# Side-chain requirements of an antibody Fv directed at Acidovorax LolB

A protein surface that mixes charged and nonpolar groups poses a difficult chemical problem for a binder. Covering the nonpolar groups is favorable, but it also strips water from their polar neighbors, which then need new partners. The site examined here, on the outer-membrane lipoprotein LolB from Acidovorax, was of this kind, with acidic, basic, aromatic and aliphatic side chains spread over β-strands and their adjoining loops.

The target sequence was: MVAKPERPYWSGRLALQMEEESAQSFSALFELEGSEDQGELILLSPLGNTLGKLKWSSEGATLQTGQQEQTSHSLDALLAQVTGEAIPIKAIFDWLRGIETNAAGWVADLSALSQGRITAQRSDPKPKAILRIAFTH

The binder was an antibody Fv of 230 residues, with the starting sequence: VH: QVQLVQSGAEVKKPGASVKVSCKASGYNFLRGKIEWVRQAPRQGLEWMGEIIPRYGTTRLNQKFKDRVTMTRDTSTSTVYMELSSLRSEDTAVYYCARSPYGGAPEYWGQGTLVTVSS VL: DIVMTQTPLSLSVTPGQPASISCRSSQSLLDDLGFTLLYWYLHKPGQPPQLLIYEVSNRVSGVPDRFSGSGSGTDFTLKISRVEAEDVGVYYCMQSLQGPRTFGGGTKVEIK

Backbone model:
């Protein structure tokens, strides 16, 4: 049994699969902290090496990869530079809390949320994209 | 870089307890988890359990039942593994290791030899 | 608990010759995200275990390309194409699909 965290924090693994690709996907471990308004997402290799660190606040969003840092008003566009696809991070916070928010064509299936699982898909534009998240809190 | 430094070797009598420390540095201690693995002489590797430093929560190998306690001190970035009611078969080298959530341990402490003898 | 069975228990190998180590799990190690959570470690006396291969076939940075992993489901293999003196030690497979993490019984590799 995991005690409720003092700050919102989730960790786990995510996998992005494009429907027509048998081998093409992005996958990473992740650490997510904060809220849709202010937070941090760290994407990690399976060994724990940082692939990218994304931070956002009322002042905008930044992506750090290695020693490089980029700034943008679009959090999802910054994430796409690492994952290859614009994933709706702000909607993910709703999904983690059990709220089925639709965003940018993504629709979540929260039926396994109590088991730490989220599946979301975007059916248009093609190819269909499926995002699977396995998390602990 | 990530470093785990363990407390020194210990000699204990059967029935006693031992508490091994593991001090972490070079990363955010509140991210990921710390695991404990041991190896008895001429035996294989055996997972004992893990602790999540952010919450202090643990998952323990049921083989050890109520004999193992894992704790942490966030102010010193240190985890502890305590094994009670020691038996001669608990003689082993005890390792701590750091892993990310969903990953496998890559960064290991140097090991702590615990010898249990009468 | 998932039982991991390694064969052989030991190998005595002429330097430069190949070695092959088998690992079988009591159930599939494929998770619901499409990852097969099987790992290979080398444990040398006086050192902590060293991770060689993660998720079946991916070499850790710095591990020589003479090490390769393969397999799926319940059957996995670690191969060393040309055994060198530095490869001596005990090799373990480990699963991370379910807690507790469990290791195979180990395969000792020696040079003869």
């Amino acid at each position: 049994m995991v005690a409720k965290p003092e700050r919102p924090y989730w960790s786990g693994r995510l996998a992005l699969q494009m429907e027509e690709e048998s081998a093409q996907s992005f996958s990473a471990l992740f650490e997510l902290e904060g809220s849709e308004d202010q937070g941090e997402l760290i994407l990690l290799s399976p060994l724990g090496n940082t692939l990218g660190k994304l931070k956002w606040s009322s002042e905008g969003a930044t992506l750090q990869t290695g020693q490089q840092e980029q700034t943008s008003h679009s959090l999802d566009a910054l994430l796409a530079q690492v994952t290859g696809e614009a994933i709706p991070i702000k909607a993910i916070f709703d999904w983690l809390r059990g709220i089925e928010t639709n965003a940018a064509g993504w629709v979540a299936d929260l039926s396994a949320l109590s088991q730490g699982r989220i599946t979301a898909q975007r059916s248009d534009p093609k190819p269909k994209a499926i995002l699977r998240i396995a998390f602990t809190h | 870089q990530v470093q785990l430094v363990q407390s020194g070797a210990e000699v204990k009598k059967p029935g006693a307890s031992v508490k091994v420390s593991c001090k972490a540095s070079g990363y955010n201690f509140l991210r990921g988890k710390i695991e404990w693995v041991r190896q008895a002489p001429r035996q294989g590797l055996e997972w004992m359990g893990e602790i999540i430093p952010r919450y202090g929560t643990t998952r323990l190998n049921q083989k050890f039942k109520d004999r193992v306690t894992m704790t942490r001190d966030t102010s010193t970035s240190t985890v502890y593994m305590e094994l009670s009611s020691l038996r001669s078969e608990d003689t082993a080298v005890y390792y701590c290791a750091r892993s990310p959530y969903g990953g496998a341990p890559e960064y290991w402490g140097q090991g702590t030899l615990v010898t249990v003898s009468s | 608990d998932i039982v991991m069975t390694q064969t052989p228990l030991s190998l005595s190998v002429t330097p430069g010759q190949p070695a092959s180590i088998s690992c079988r799990s009591s159930q599939s190690l494929l998770d619901d995200l499409g990852f097969t959570l099987l790992y290979w470690y080398l444990h040398k006396p006086g050192q902590p275990p060293q991770l060689l291969i993660y998720e079946v076939s991916n070499r850790v940075s710095g591990v020589p390309d003479r090490f390769s992993g393969s397999g799926s489901g319940t059957d996995f293999t670690l191969k060393i194409s040309r055994v060198e003196a530095e490869d001596v030690g005990v090799y373990y497979c480990m699963q991370s699909l379910q807690g507790p993490r469990t290791f195979g019984g180990g395969t000792k590799v020696e040079i003869k």

No experiment stood behind the structures or binding outcomes described here; all were computed predictions. Each mutant was made from the best design available at that point, termed the working design, and compared with it. Binder residues are prefixed VH or VL, and unprefixed residues belong to LolB. Numbering runs sequentially along each chain and follows no antibody convention.

## 1. VL F35I+L37I

VL F35I+L37I, compared with the starting design, was predicted to reduce affinity for LolB. The mutations replaced an aromatic ring and a leucine in CDR-L1 with β-branched isoleucines, altering shape while keeping both positions nonpolar. Neither design could be placed reliably on the target, so no contact could account for the result. The starting sequence remained the working design.

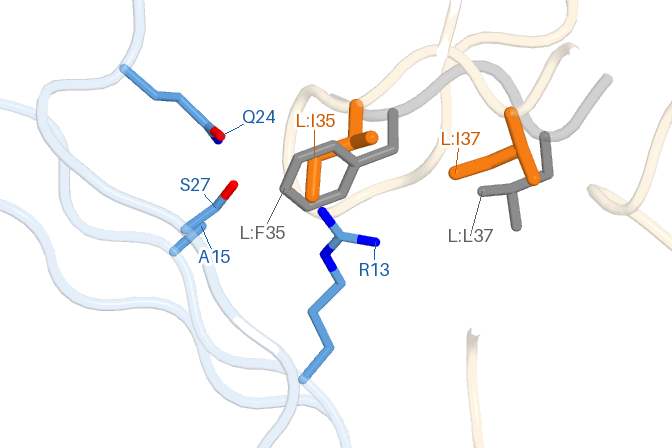
VL F35I+L37I is shown with LolB R13, A15, Q24 and S27, with old side chains in gray, new ones in orange and target residues in blue. These views use one predicted model apiece and draw its polar contacts as dashes; some don't hold up in repeat predictions, and the text doesn't count them.

## 2. VL D32N

The VL D32N mutant was built from the working design and was predicted to be the weaker binder. Asparagine approximately preserved the size of this CDR-L1 side chain but removed its negative charge. The outcome suggested that the carboxylate was useful, although the binding mode was still too uncertain to identify a partner. The mutation was not retained.

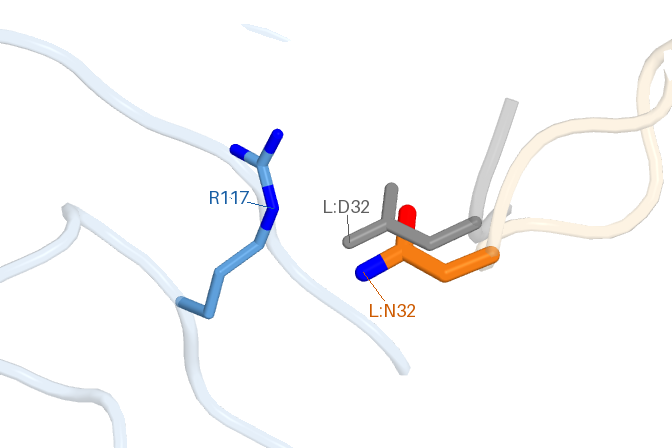
VL D32N is shown with LolB R117.

## 3. VH T57I + VL D32G

With VH T57I + VL D32G, predicted binding deteriorated relative to the working design. The first mutation exchanged a hydroxyl-bearing side chain in CDR-H2 for a nonpolar one, and the second removed the CDR-L1 acidic side chain altogether. Again, no dependable model of the complex emerged. The result agreed with a preference for aspartate at VL 32, but the two effects could not be separated, and both mutations were discarded.

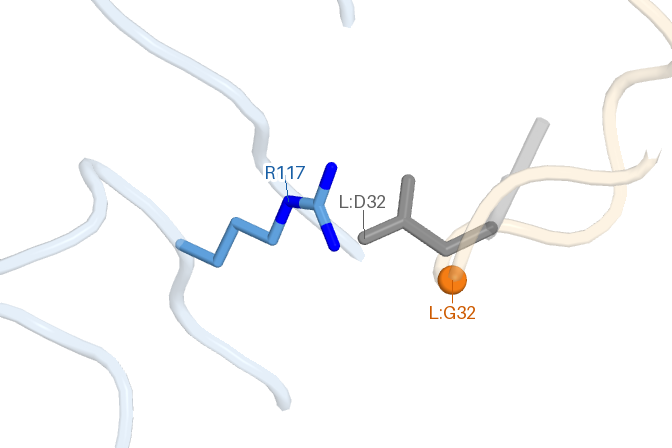
VL D32G is shown with LolB R117.

## 4. VH Y55F+E106I

VH Y55F+E106I, compared with the working design, was predicted to enhance affinity greatly. For the first time, the Fv adopted a well-defined position on LolB. VH F55 in CDR-H2 lay against K4 and Y9 of the target, while VH I106 in CDR-H3 met the loop residue L47.

Isoleucine was a chemically natural partner for leucine, whereas a glutamate in the same place would probably have lost hydration without compensation. This was an inference, since the earlier contacts were unknown and the mutations arrived together. Both were carried into the new working design.

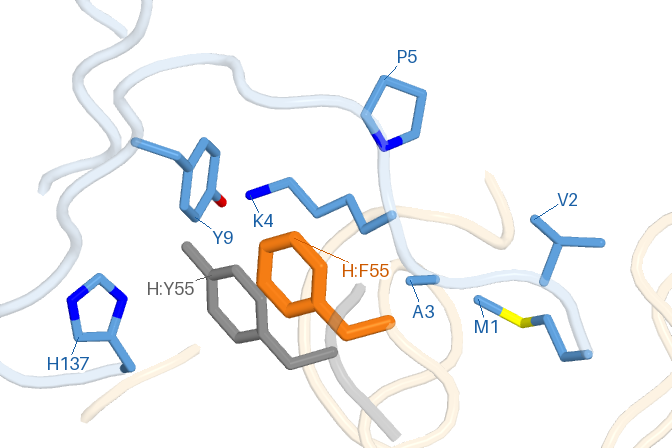
VH Y55F is shown with the LolB N-terminal residues M1 to P5, together with Y9 and H137.

## 5. VH R54Y

The VH R54Y mutant, derived from the new working design, was computed to bind LolB more weakly. In CDR-H2, VH R54 had rested against Y9 and formed a salt bridge with E33. Tyrosine preserved the contact with Y9 but offered no replacement for the ion pair.

Elsewhere, VH F55 gained contact with H137, and VH Y101 left Y9 and E31 while picking up T136. The missing salt bridge and this CDR-H3 rearrangement were both plausible costs. The working design was unchanged.

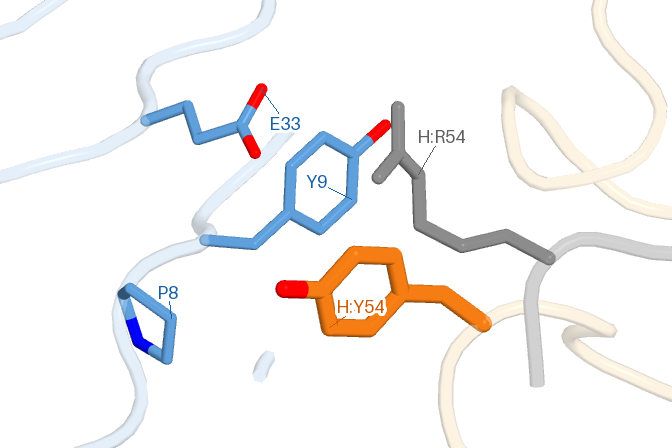
VH R54Y is shown with LolB P8, Y9 and E33.

## 6. VH R54Y+Y101A

With VH R54Y+Y101A, predicted binding improved over the working design. VH Y54 again retained Y9, but this time it replaced the salt bridge to E33 with a hydrogen bond. In CDR-H3, VH Y101 had covered Y9, S11 and E31, whereas alanine reached only S11. VH F55 gained H137 and VL L33 gained L14, while VL D32 lost its packing against R117.

Because this mutant differed from the preceding one only by VH Y101A, the smaller side chain accounted for the difference between them. Removing the ring may have allowed neighboring residues to settle more favorably on the strands. Both mutations entered the working design.

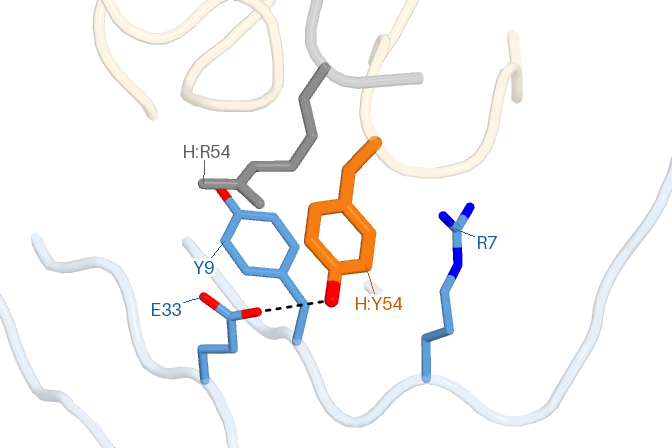
VH R54Y is shown with LolB R7, Y9 and E33.

## 7. VH G32S+A101L

VH G32S+A101L, compared with the working design, was predicted to lower affinity. VH G32 in CDR-H1 had grazed Y9 and E31, but serine made no persistent contact. VH L101 only brushed Y9, S11 and L29, where alanine had sat against S11.

The hydrogen bond from VH Y54 to E33 and the contact between VH F55 and H137 also disappeared, although VL D32 regained R117. Added bulk at one or both positions may have held the VH loops away from the surface. Neither mutation was kept.

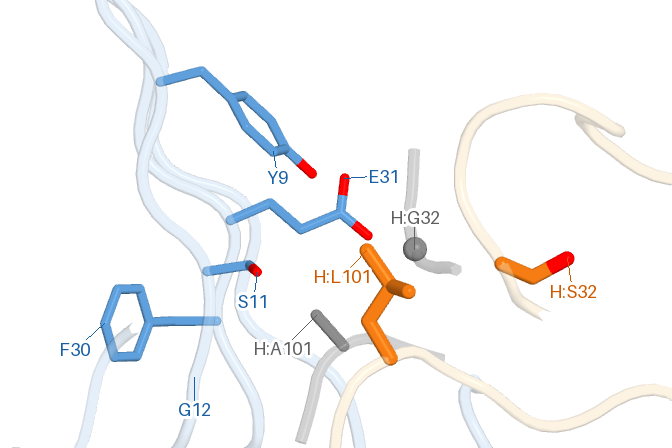
VH G32S+A101L is shown with LolB Y9, S11, G12, F30 and E31.

## 8. VH F55Y

The VH F55Y mutant was built from the working design and was predicted to be the stronger binder. The ring kept its contacts with Y9 and H137, and the restored hydroxyl formed a hydrogen bond to the backbone of Y9. That bond, added without sacrificing packing, was the likely source of the gain, and tyrosine was carried forward.

This reversal also suggested that VH E106I had driven the large improvement in mutant 4, although the surrounding sequence had since changed.

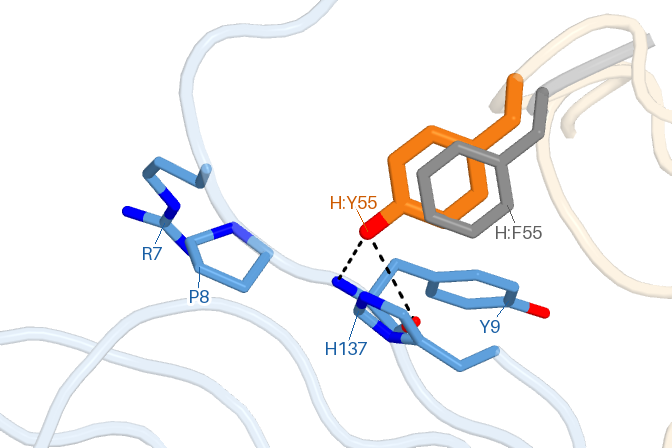
VH F55Y is shown with LolB R7, P8, Y9 and H137.

## 9. VH Y54R + VL F35S

With VH Y54R + VL F35S, modelled binding weakened relative to the working design. VH Y54 had by now contacted P5, R7, Y9 and E33, with hydrogen bonds to E33 and the R7 backbone. Arginine kept only Y9 and did not recover its earlier salt bridge. In CDR-L1, VL F35 had lain across R13 and S27, whereas serine scarcely reached R13.

VH R31 also lost its packing with Y9, VH G32 its backbone hydrogen bond to Y9, and VH A101 its contact with S11. Removal of either aromatic ring could have caused the decline, and both rings stayed in the working design.

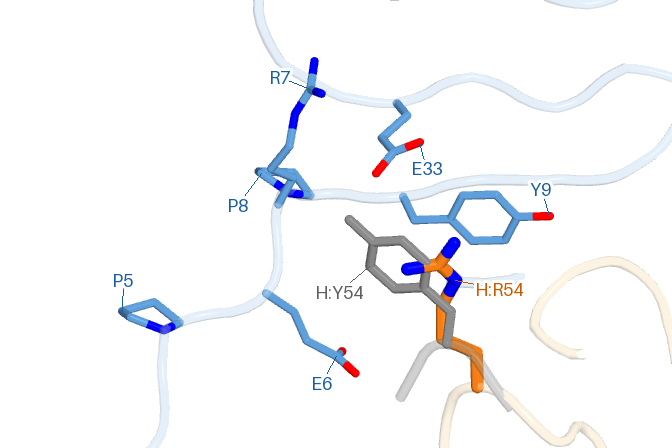
VH Y54R is shown with LolB residues P5 to Y9 and E33.

## 10. VH A101G+G103H

VH A101G+G103H, compared with the working design, was predicted to leave affinity about the same. At VH 101, packing against S11 and E31 gave way to a backbone hydrogen bond with E31. VH G103 had only skimmed L29, whereas histidine contacted L29 and P46 and formed hydrogen bonds to R13 and the P46 backbone.

Against these gains, VH P100 lost L29 and VL E55 lost P46. Those losses, together with the cost of desolvating polar groups, may have cancelled the new CDR-H3 interactions. The pair was not adopted.

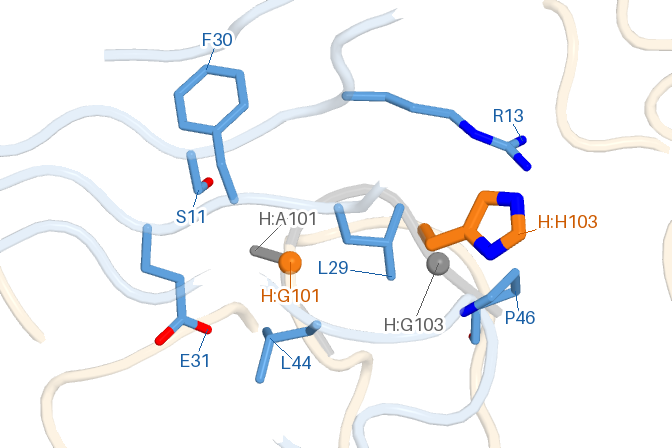
VH A101G+G103H is shown with LolB residues including S11, R13, L29, E31 and P46.

## 11. VH R31L + VL Y54Q

The VH R31L + VL Y54Q mutant, made from the working design, was predicted to be much the weaker binder. VH R31 in CDR-H1 had formed salt bridges with the target's E31, E33 and E40. Leucine preserved the packing against Y9 and E31 but could not compensate the charge of this acidic cluster.

In the framework, VL Q54 still contacted P46 and L47, as tyrosine had, while VL L33 in CDR-L1 lost A15. The vanished salt bridges offered the clearest explanation, although a cost from losing the VL ring could not be excluded. Both mutations were rejected.

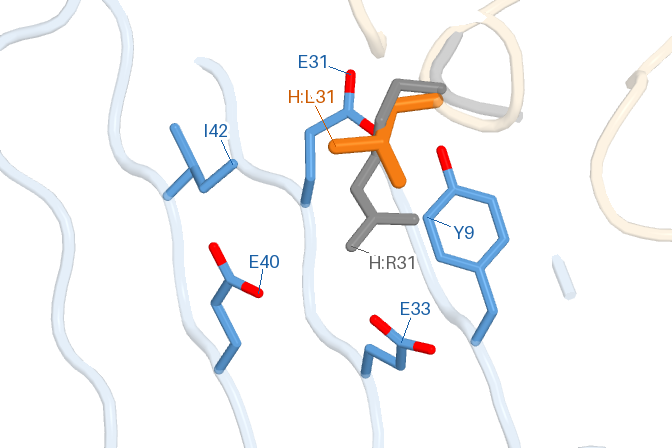
VH R31L is shown with LolB Y9, E31, E33, E40 and I42.

## 12. VH A101Y

With VH A101Y, predicted binding deteriorated sharply relative to the working design. Alanine had contacted S11 and E31, whereas tyrosine contacted S11 and T136. This modest exchange did not by itself explain so large a penalty. Taken with mutants 6, 7 and 10, however, the result suggested that the position had little room for a bulky side chain. Alanine was retained.

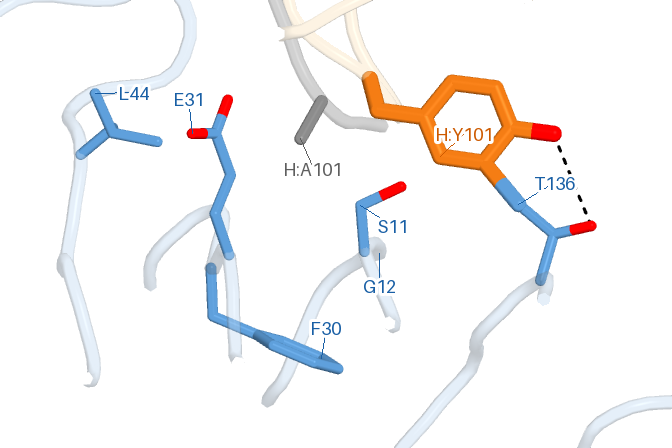
VH A101Y is shown with LolB S11, G12, F30, E31, L44 and T136.

## 13. VH G103S + VL S96N

VH G103S + VL S96N, compared with the working design, was predicted roughly to preserve affinity. Serine at VH 103 made firmer contact with L29 than glycine had, and VH A101 also gained L29. In exchange, VH Y54 lost P5, VH P100 lost L29 and VH A101 lost S11. Neither residue at VL 96, in CDR-L3, engaged the target consistently. Packing appeared to have been redistributed without net benefit, and the working design stood.

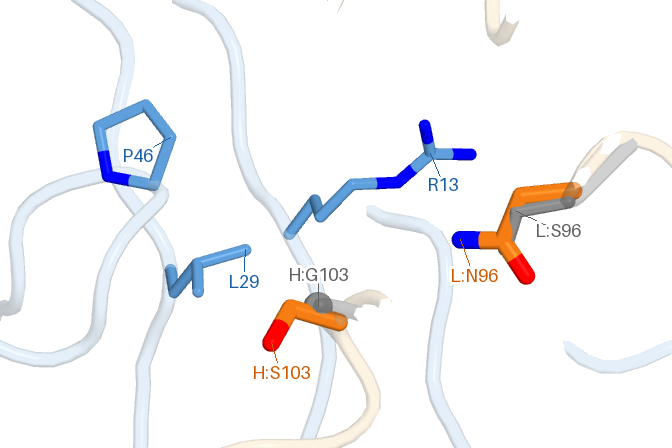
VH G103S + VL S96N is shown with LolB R13, L29 and P46.

## 14. VH L30T + VL G34S

With VH L30T + VL G34S, computed binding held approximately steady against the working design. VH L30 in CDR-H1 had made only a glancing contact with Y9, and threonine had no stable partner. In CDR-L1, glycine and serine at VL 34 both lay at the margin of Q24. The peripheral location of these positions probably explained their tolerance. Neither mutation was carried forward.

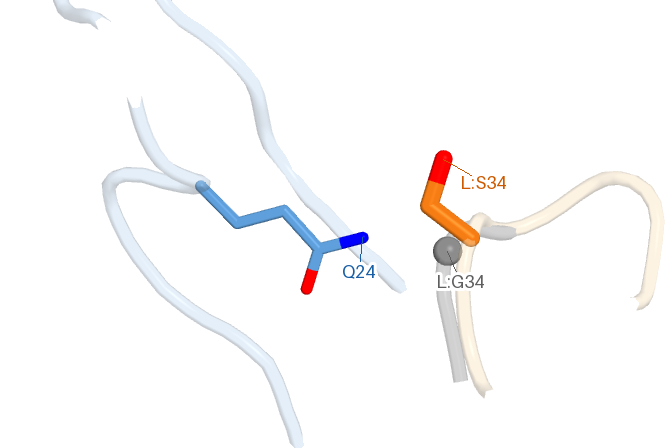
VL G34S is shown with LolB Q24.

## The resulting design and the preferences of the site

The best design was mutant 8, which differed from the start by VH R54Y+Y101A+E106I. It was predicted to bind far more strongly than the starting Fv, through a confidently modelled interface.

Its sequence was: VH: QVQLVQSGAEVKKPGASVKVSCKASGYNFLRGKIEWVRQAPRQGLEWMGEIIPYYGTTRLNQKFKDRVTMTRDTSTSTVYMELSSLRSEDTAVYYCARSPAGGAPIYWGQGTLVTVSS VL: DIVMTQTPLSLSVTPGQPASISCRSSQSLLDDLGFTLLYWYLHKPGQPPQLLIYEVSNRVSGVPDRFSGSGSGTDFTLKISRVEAEDVGVYYCMQSLQGPRTFGGGTKVEIK

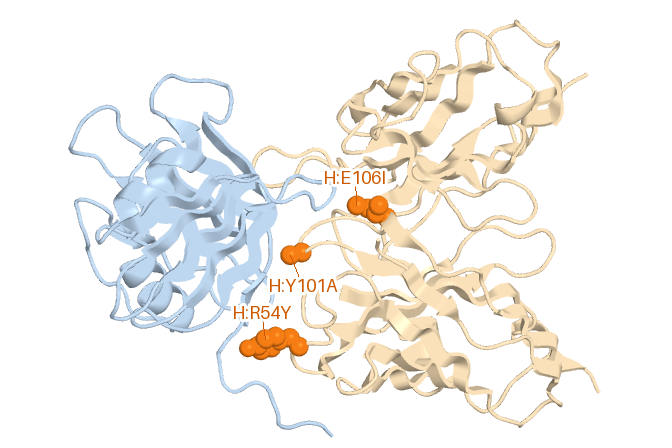
The whole complex is shown with LolB in pale blue, the Fv in pale orange and the side chains of VH R54Y+Y101A+E106I as orange spheres.

On VH, the predictions favored arginine at 31, facing the acidic cluster of E31, E33 and E40, and a nonpolar side chain at 106, against L47. They also favored tyrosines at VH 54 and 55, which combined packing around Y9 with hydrogen bonds, although VH Y54 was advantageous only as part of a change that made VH 101 small. Alanine was preferred at VH 101, and glycine was tolerated alongside VH H103. VH G32 and VH G102 supplied backbone hydrogen bonds to Y9 and R13, respectively.

On VL, the predictions favored aspartate at 32, which paired with R117 in the final model. Aromatic residues at VL 35, against R13 and S27, and at VL 54, against P46 and L47, were supported only by double mutants. VL L33, lying across R13, L14, A15, R132 and A134, and VL E55, salt-bridged to R13, also supported the modelled interface but were never varied.

The predictions argued against bulk at VH 101 and against removing the complementary charges or the VH Y55 hydroxyl. The paired substitutions tried at VH 30, VH 103, VL 34 and VL 96 were tolerated but brought no predicted gain.